Researcher: The target is a bacterial helix-turn-helix (HTH) domain, and the site spans a helix, a short strand and nearby loops. The binder is a nanobody.

Target sequence: MSANERRAEIMRIMVARRQENMQVLASELGVSDRTIRNDIVALTAEYPLETYRGNGGGVRIAEWYHPHKNIMSQEQISVLEQLMEKADDAQKKVLDQMLREYGSNKYRPAV

Starting nanobody: QLQLVESGGGLVQPGGSLRLSCEASGFIKEILPSGWYRQAPGKQRELVAFIPRGGRTLYADSVKGRFTISRDNAKNTVYLQMNSLRPEDTAIYYCATLGLDDETDLSAKFYWGKGTPVTVSS

The two are predicted to dock like this:
């Protein structure tokens, strides 16, 4: 995986999860902690990321930064909601992240 | 070593304007990507404006159209022009930029200024 491909994947993770530990990113992407720190430095130059100390260090993305909001059709949202009902806890977590980040606000509570 | 000094805060009436400045000093060849953050009493610090190395500036929804971040590379200074100020803009405003302290330290780190208080009150 090239550095560009790895950095794109880091941004996909950060957009979906909003906050993550650097050691978790390193483990999931199969690289050293130093490589992830260098990647985060490069990404912070272009995207609204913040690093912080504690618990091995972490990264968070600005709360208001949602580059992919409202890109799913109503049909796609309905299918994901149906799958949510049958999903295990790990699957529910991922499906909820997808609905929150890519779906419409009108499908999570109507307020 | 990188040092950030904010200035320009103060007391202002609603609808007023302030221009915050963040001057970077130390061994800097070019100004780094920078952001303005704010923290109101009892609230979490939030990013309100971001100026990347390249590309366009980004803003929190709460300040879009009212705040403008800009950079003067000749002066190593980042500005936040705040117009149409509201009481909810009352906070301590911090400038922050990304830097690496030491090549042997594997932690990425934001450098923070000490903050400049802004009070919007009638």

How does the nanobody sit on this site?

Modeller: Every structure and binding effect here is inferred by computation rather than observed. Numbering runs sequentially along each chain, without an antibody scheme.

Of the binder's variable loops, CDR1 meets target A45, while CDR2 lies against target A45, E46, P48, W64 and Y65. CDR3 reaches target R37, V41 and T44 on the helix and E50 on the strand. Each step is compared with the working design, the best one up to that point.

Researcher: What does L58A do in the binder's CDR2?

Modeller: It is predicted to impair binding. Leucine rests against the aromatic side chains of target W64 and Y65, and with alanine the nanobody has no reliable placement. A lone methyl group is probably too short to cover those rings.

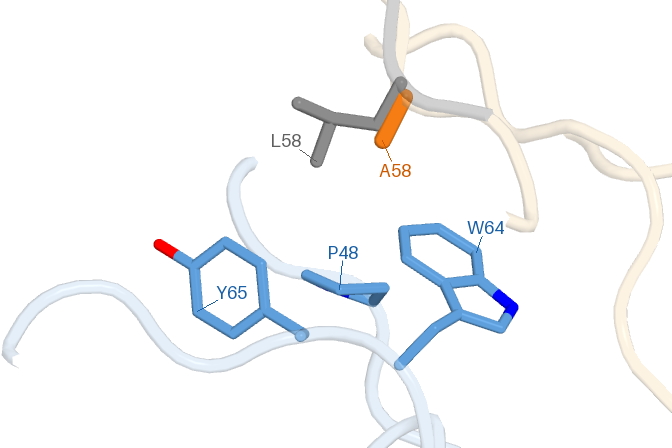
Binder edit L58A, overlaid on the earlier pose, with the old side chain gray, the new one orange and target P48, W64 and Y65 blue. Each close-up shows one of several predicted models, with close polar atoms joined by dashes; the discussion ignores those that don't recur across predictions.

Researcher: And P33D, in CDR1?

Modeller: The calculation disfavors it. Proline touches target A45, whereas the aspartate variant has no well-defined pose. A negative charge may be a poor neighbor for alanine's methyl group, and replacing proline also frees the loop's backbone.

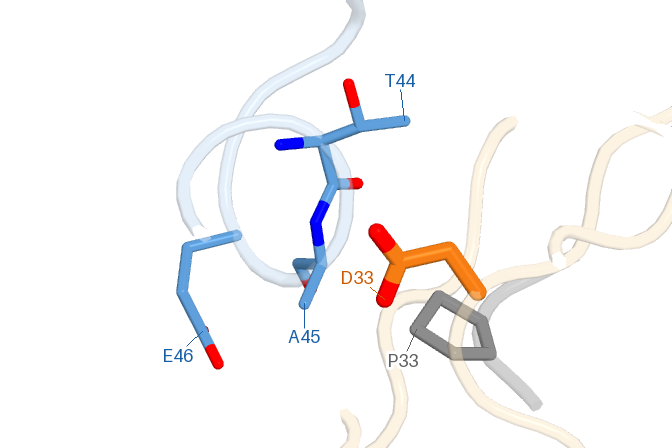
P33D on the earlier pose, with target T44, A45 and E46.

Researcher: What about P52L+K109E, in CDR2 and CDR3?

Modeller: The pair is predicted to impair binding. Binder P52 lies against target E46, while binder K109 only grazes target T51. After the edits, the binding position is uncertain. Either the loss of the rigid proline or the charge reversal could be responsible.

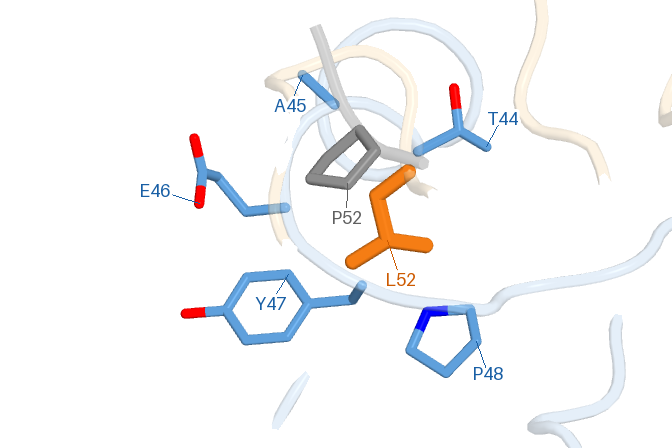
P52L beside target residues T44 through P48.

Researcher: How does L98F fare in CDR3?

Modeller: It is disfavored by the calculation. Leucine fits against target T44 on the helix, but no dependable complex emerges with phenylalanine. Both are hydrophobic, so the difficulty may be the size and flat shape of the ring.

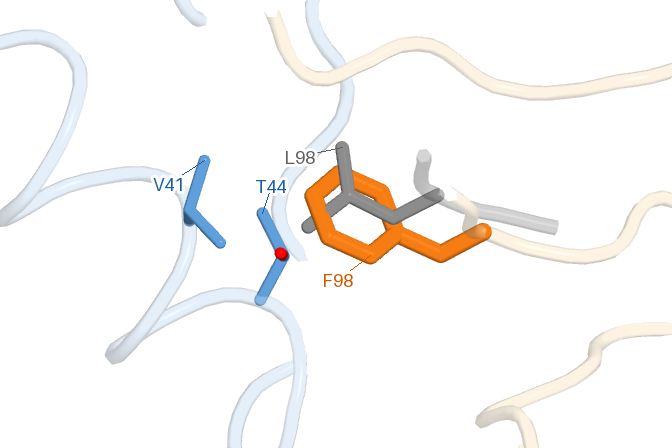
L98F with target V41 and T44.

Researcher: The next step is G54R+F110W, in CDR2 and CDR3. What happens?

Modeller: Together they are predicted to impair binding. Binder G54 brushes target E46 and binder F110 rests on target E50, while the variant cannot be placed with confidence. Arginine might seem suited to a nearby glutamate, but both edits add bulk, and their effects cannot be separated.

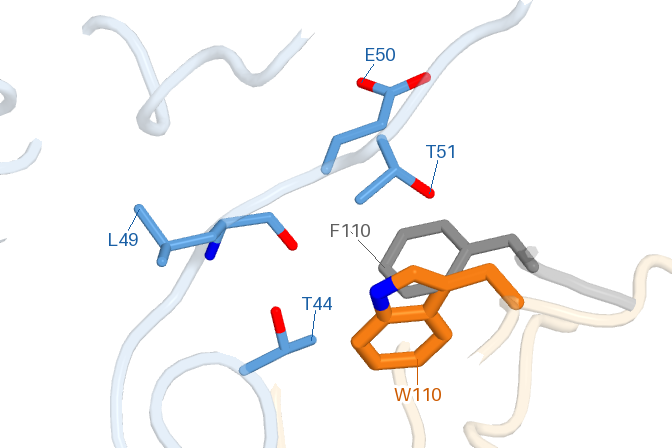
F110W overlaid on the earlier pose, with target T44, L49, E50 and T51.

Researcher: Back in CDR1, what does P33L give?

Modeller: The calculation disfavors it. Leucine could in principle replace proline's nonpolar contact with target A45, yet the pose becomes uncertain. That suggests charge alone does not explain the aspartate result.

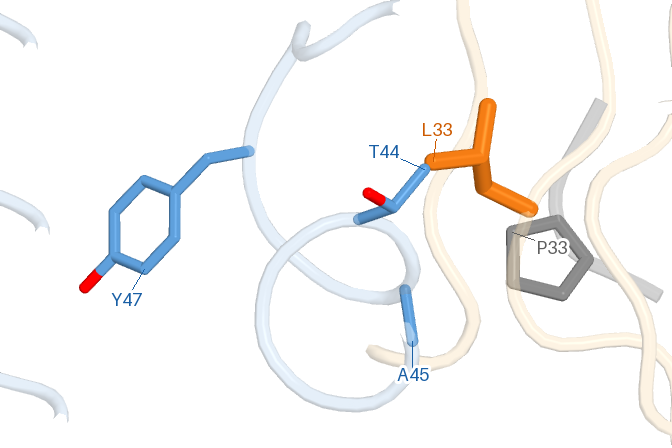
P33L on the earlier pose, near target T44, A45 and Y47.

Researcher: And L58V+L98S, across CDR2 and CDR3?

Modeller: This combination is predicted to impair binding. Binder L58 covers target W64 and Y65, and binder L98 meets target T44. Both replacements are shorter, serine is also polar, and no clear docking arrangement remains. Lost nonpolar contact is a plausible cause, at either position or both.

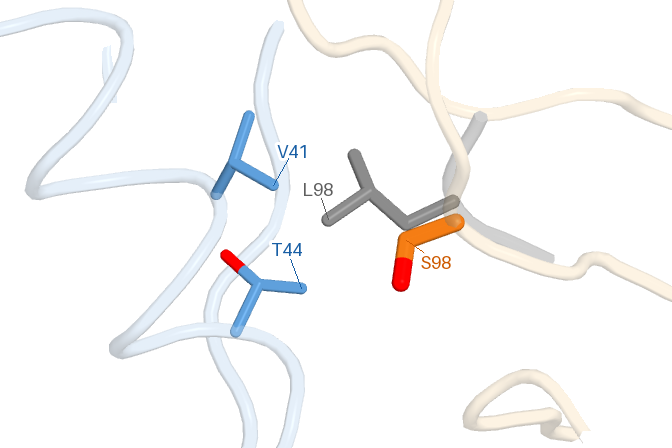
L98S overlaid on the earlier pose, with target V41 and T44.

Researcher: What does P52R do in CDR2?

Modeller: It is disfavored by the calculation. Proline's neighbor is target E46, so arginine offers an opposite charge, but there is no trustworthy pose to support a salt bridge. Proline's compact ring may matter more here than charge pairing.

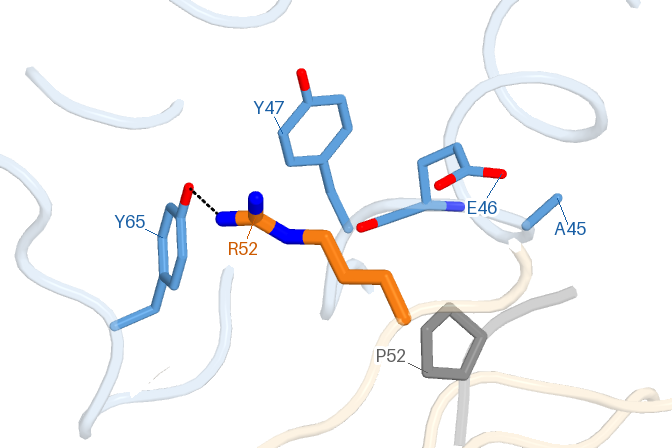
P52R with target A45, E46, Y47 and Y65.

Researcher: How about an aromatic residue in CDR1, with P33F?

Modeller: That is predicted to impair binding. Proline's contact with target A45 gives way to an unresolved placement. Acidic, aliphatic and aromatic replacements all fall short, which points to proline's small size or its hold on the loop's shape.

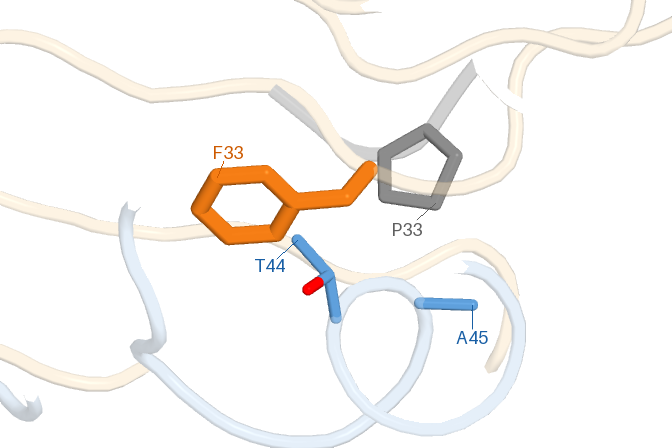
P33F on the earlier pose, beside target T44 and A45.

Researcher: What follows from R53S in the binder's CDR2?

Modeller: The calculation disfavors it. Binder R53 lies against target A45, and their backbones share a hydrogen bond. Serine has the backbone atoms for that bond, yet the variant finds no convincing pose. The longer side chain may supply packing that supports the arrangement.

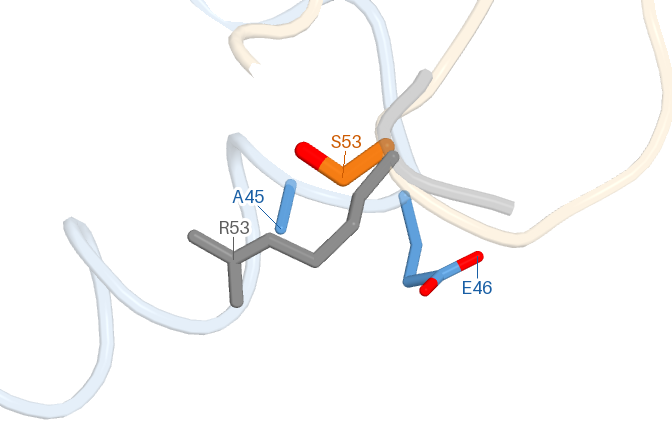
Binder R53S with target A45 and E46.

Researcher: And L58M, in the same loop?

Modeller: Predicted binding is about unchanged. Methionine keeps leucine's contacts with target W64 and Y65 and also reaches target P48. Meanwhile, binder L100 loses touch with target V41, and binder L106 with target R37. The gain and losses may cancel, and the edit is not carried forward.

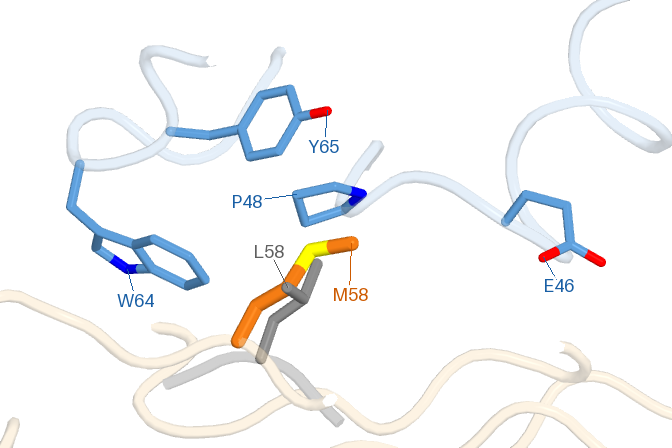
L58M among target E46, P48, W64 and Y65.

Researcher: What about P52R+Y59K, both in CDR2?

Modeller: The pair is predicted to impair binding, so the starting nanobody remains the working design. Binder P52 meets target E46, binder Y59 has no consistent partner, and the variant's position is unclear. P52R is disfavored alone and could account for this, with Y59K failing to compensate.

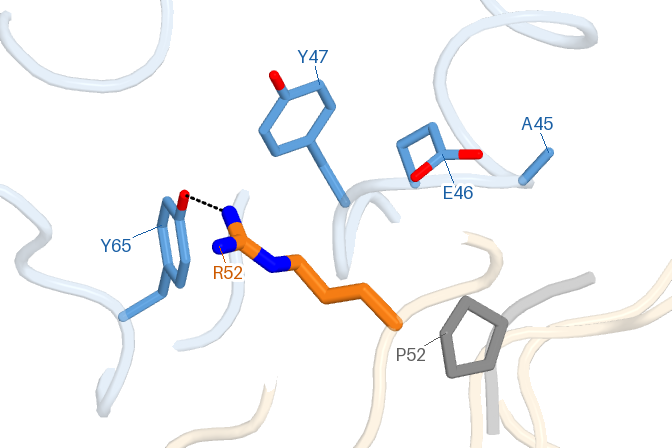
P52R in the paired variant, with target A45, E46, Y47 and Y65.

Researcher: How does L58Y+L106R fare, in CDR2 and CDR3?

Modeller: It is predicted to improve binding by a large margin, and both edits enter the working design. Binder Y58 lies against target W64 and Y65 as leucine does, now with a broad aromatic face. Where binder L106 touches target R37, R106 instead hydrogen-bonds to target N38 and rests on V41. Arginine can do both because it has a polar tip on a long, nonpolar stem, although it also comes near the like charge of target R34.

The pose shifts too. Binder G54 gains a backbone-to-backbone hydrogen bond with target A45, while binder P33 loses contact with that residue. The gain cannot be assigned to either edit alone.

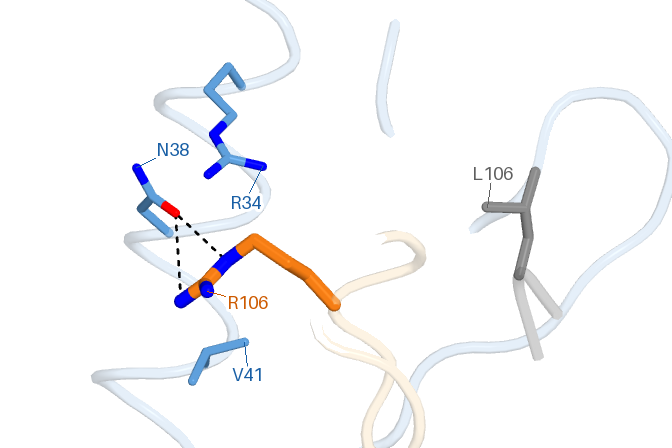
L106R with target R34, N38 and V41, the earlier binder overlaid on the variant's pose.

Researcher: What does G55R do in CDR2?

Modeller: It is disfavored by the calculation and is not kept. Glycine just skims target E46, and arginine finds no lasting target contact. Binder G54 trades its backbone bond with target A45 for one to target E46, while binder P33 returns to target A45. Glycine's flexibility may allow a turn that arginine disturbs.

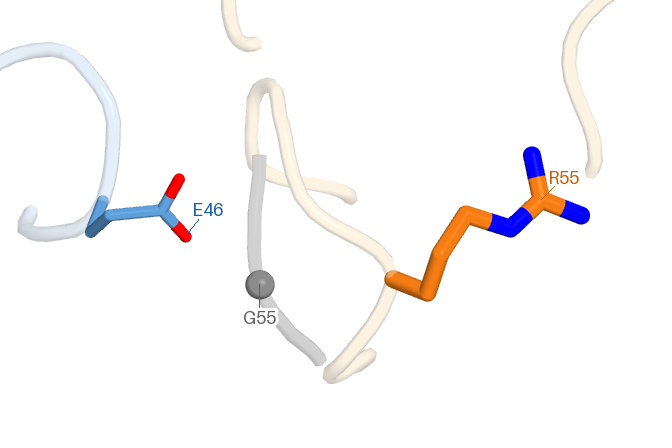
G55R and target E46.

Researcher: And F50Y, at the start of CDR2?

Modeller: The calculation favors it, and it joins the working design. Both rings sit against target P48 and W64, so the contacts do not explain the gain. Tyrosine keeps the aromatic surface and adds a hydroxyl, which might suit a partly exposed position.

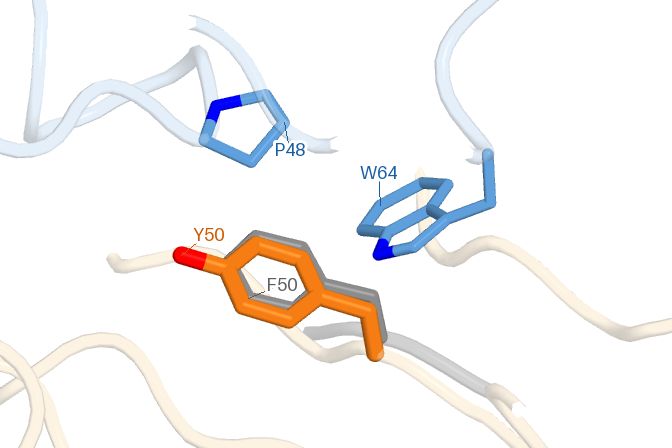
F50Y with target P48 and W64.

Researcher: What happens with binder R53M, also in CDR2?

Modeller: Binding is predicted to stay much the same, and the working design keeps arginine. Methionine preserves both the packing and the backbone hydrogen bond with target A45. Alongside the serine result in the starting nanobody, this suggests that length matters more here than positive charge.

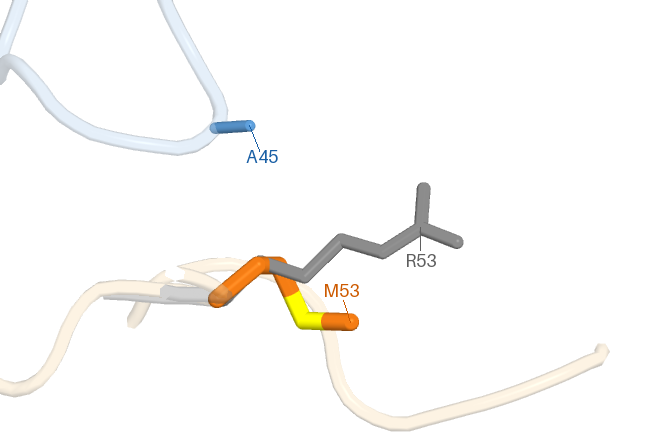
Binder R53M beside target A45.

Researcher: And its neighbor, with G54T?

Modeller: This edit is predicted to improve binding and is carried forward. Threonine retains glycine's backbone hydrogen bond with target A45, and no new contact accounts for the difference. Its branched side chain may restrict the loop and steady the existing bond.

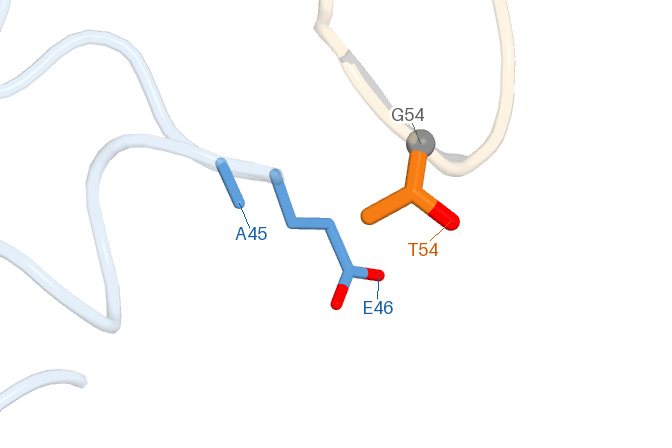
G54T with target A45 and E46.

Researcher: Which design ranks best overall?

Modeller: The one carrying F50Y+G54T+L58Y+L106R. It is predicted to bind far better than the start, and its interface is modelled with confidence.

Final nanobody: QLQLVESGGGLVQPGGSLRLSCEASGFIKEILPSGWYRQAPGKQRELVAYIPRTGRTYYADSVKGRFTISRDNAKNTVYLQMNSLRPEDTAIYYCATLGLDDETDRSAKFYWGKGTPVTVSS

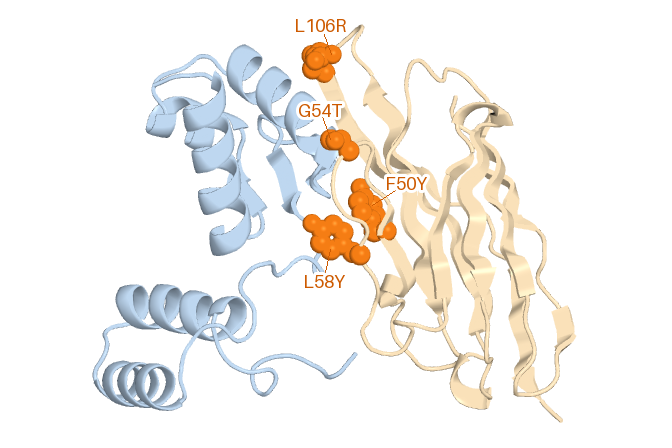
The whole final complex, with the target pale blue, the binder pale orange and side chains that differ from the start as orange spheres.

Researcher: What does this target want from a binder?

Modeller: Around target P48, W64 and Y65, the predictions favor substantial aromatic or nonpolar side chains. Binder Y50 and Y58 cover this patch, while framework L47 touches target W64 and framework Y37 hydrogen-bonds to it. Tyrosine is preferred to phenylalanine at binder position 50, and alanine appears too small at 58.

At target A45 and E46, they favor a CDR2 shaped for backbone hydrogen bonding, with proline at 52, a long side chain such as arginine or methionine at 53, threonine at 54 and glycine at 55.

Along the helix, the favored design sets binder L98 against target T44 and binder L100 against target V41. Binder R106, assessed only together with Y58, reaches target N38 and V41. Binder D105 makes a backbone hydrogen bond with target R37 and a salt bridge with target R53. On the strand, binder A108 pairs backbones with target T51, and binder F110 meets target E50 through packing and a backbone hydrogen bond.

The predictions argue against replacing binder P33, at least in the starting pose, or enlarging binder L98 to phenylalanine. They also disfavor arginine at binder positions 52 and 55 despite the nearby target E46, where preserving loop shape seems to count for more than supplying an opposite charge.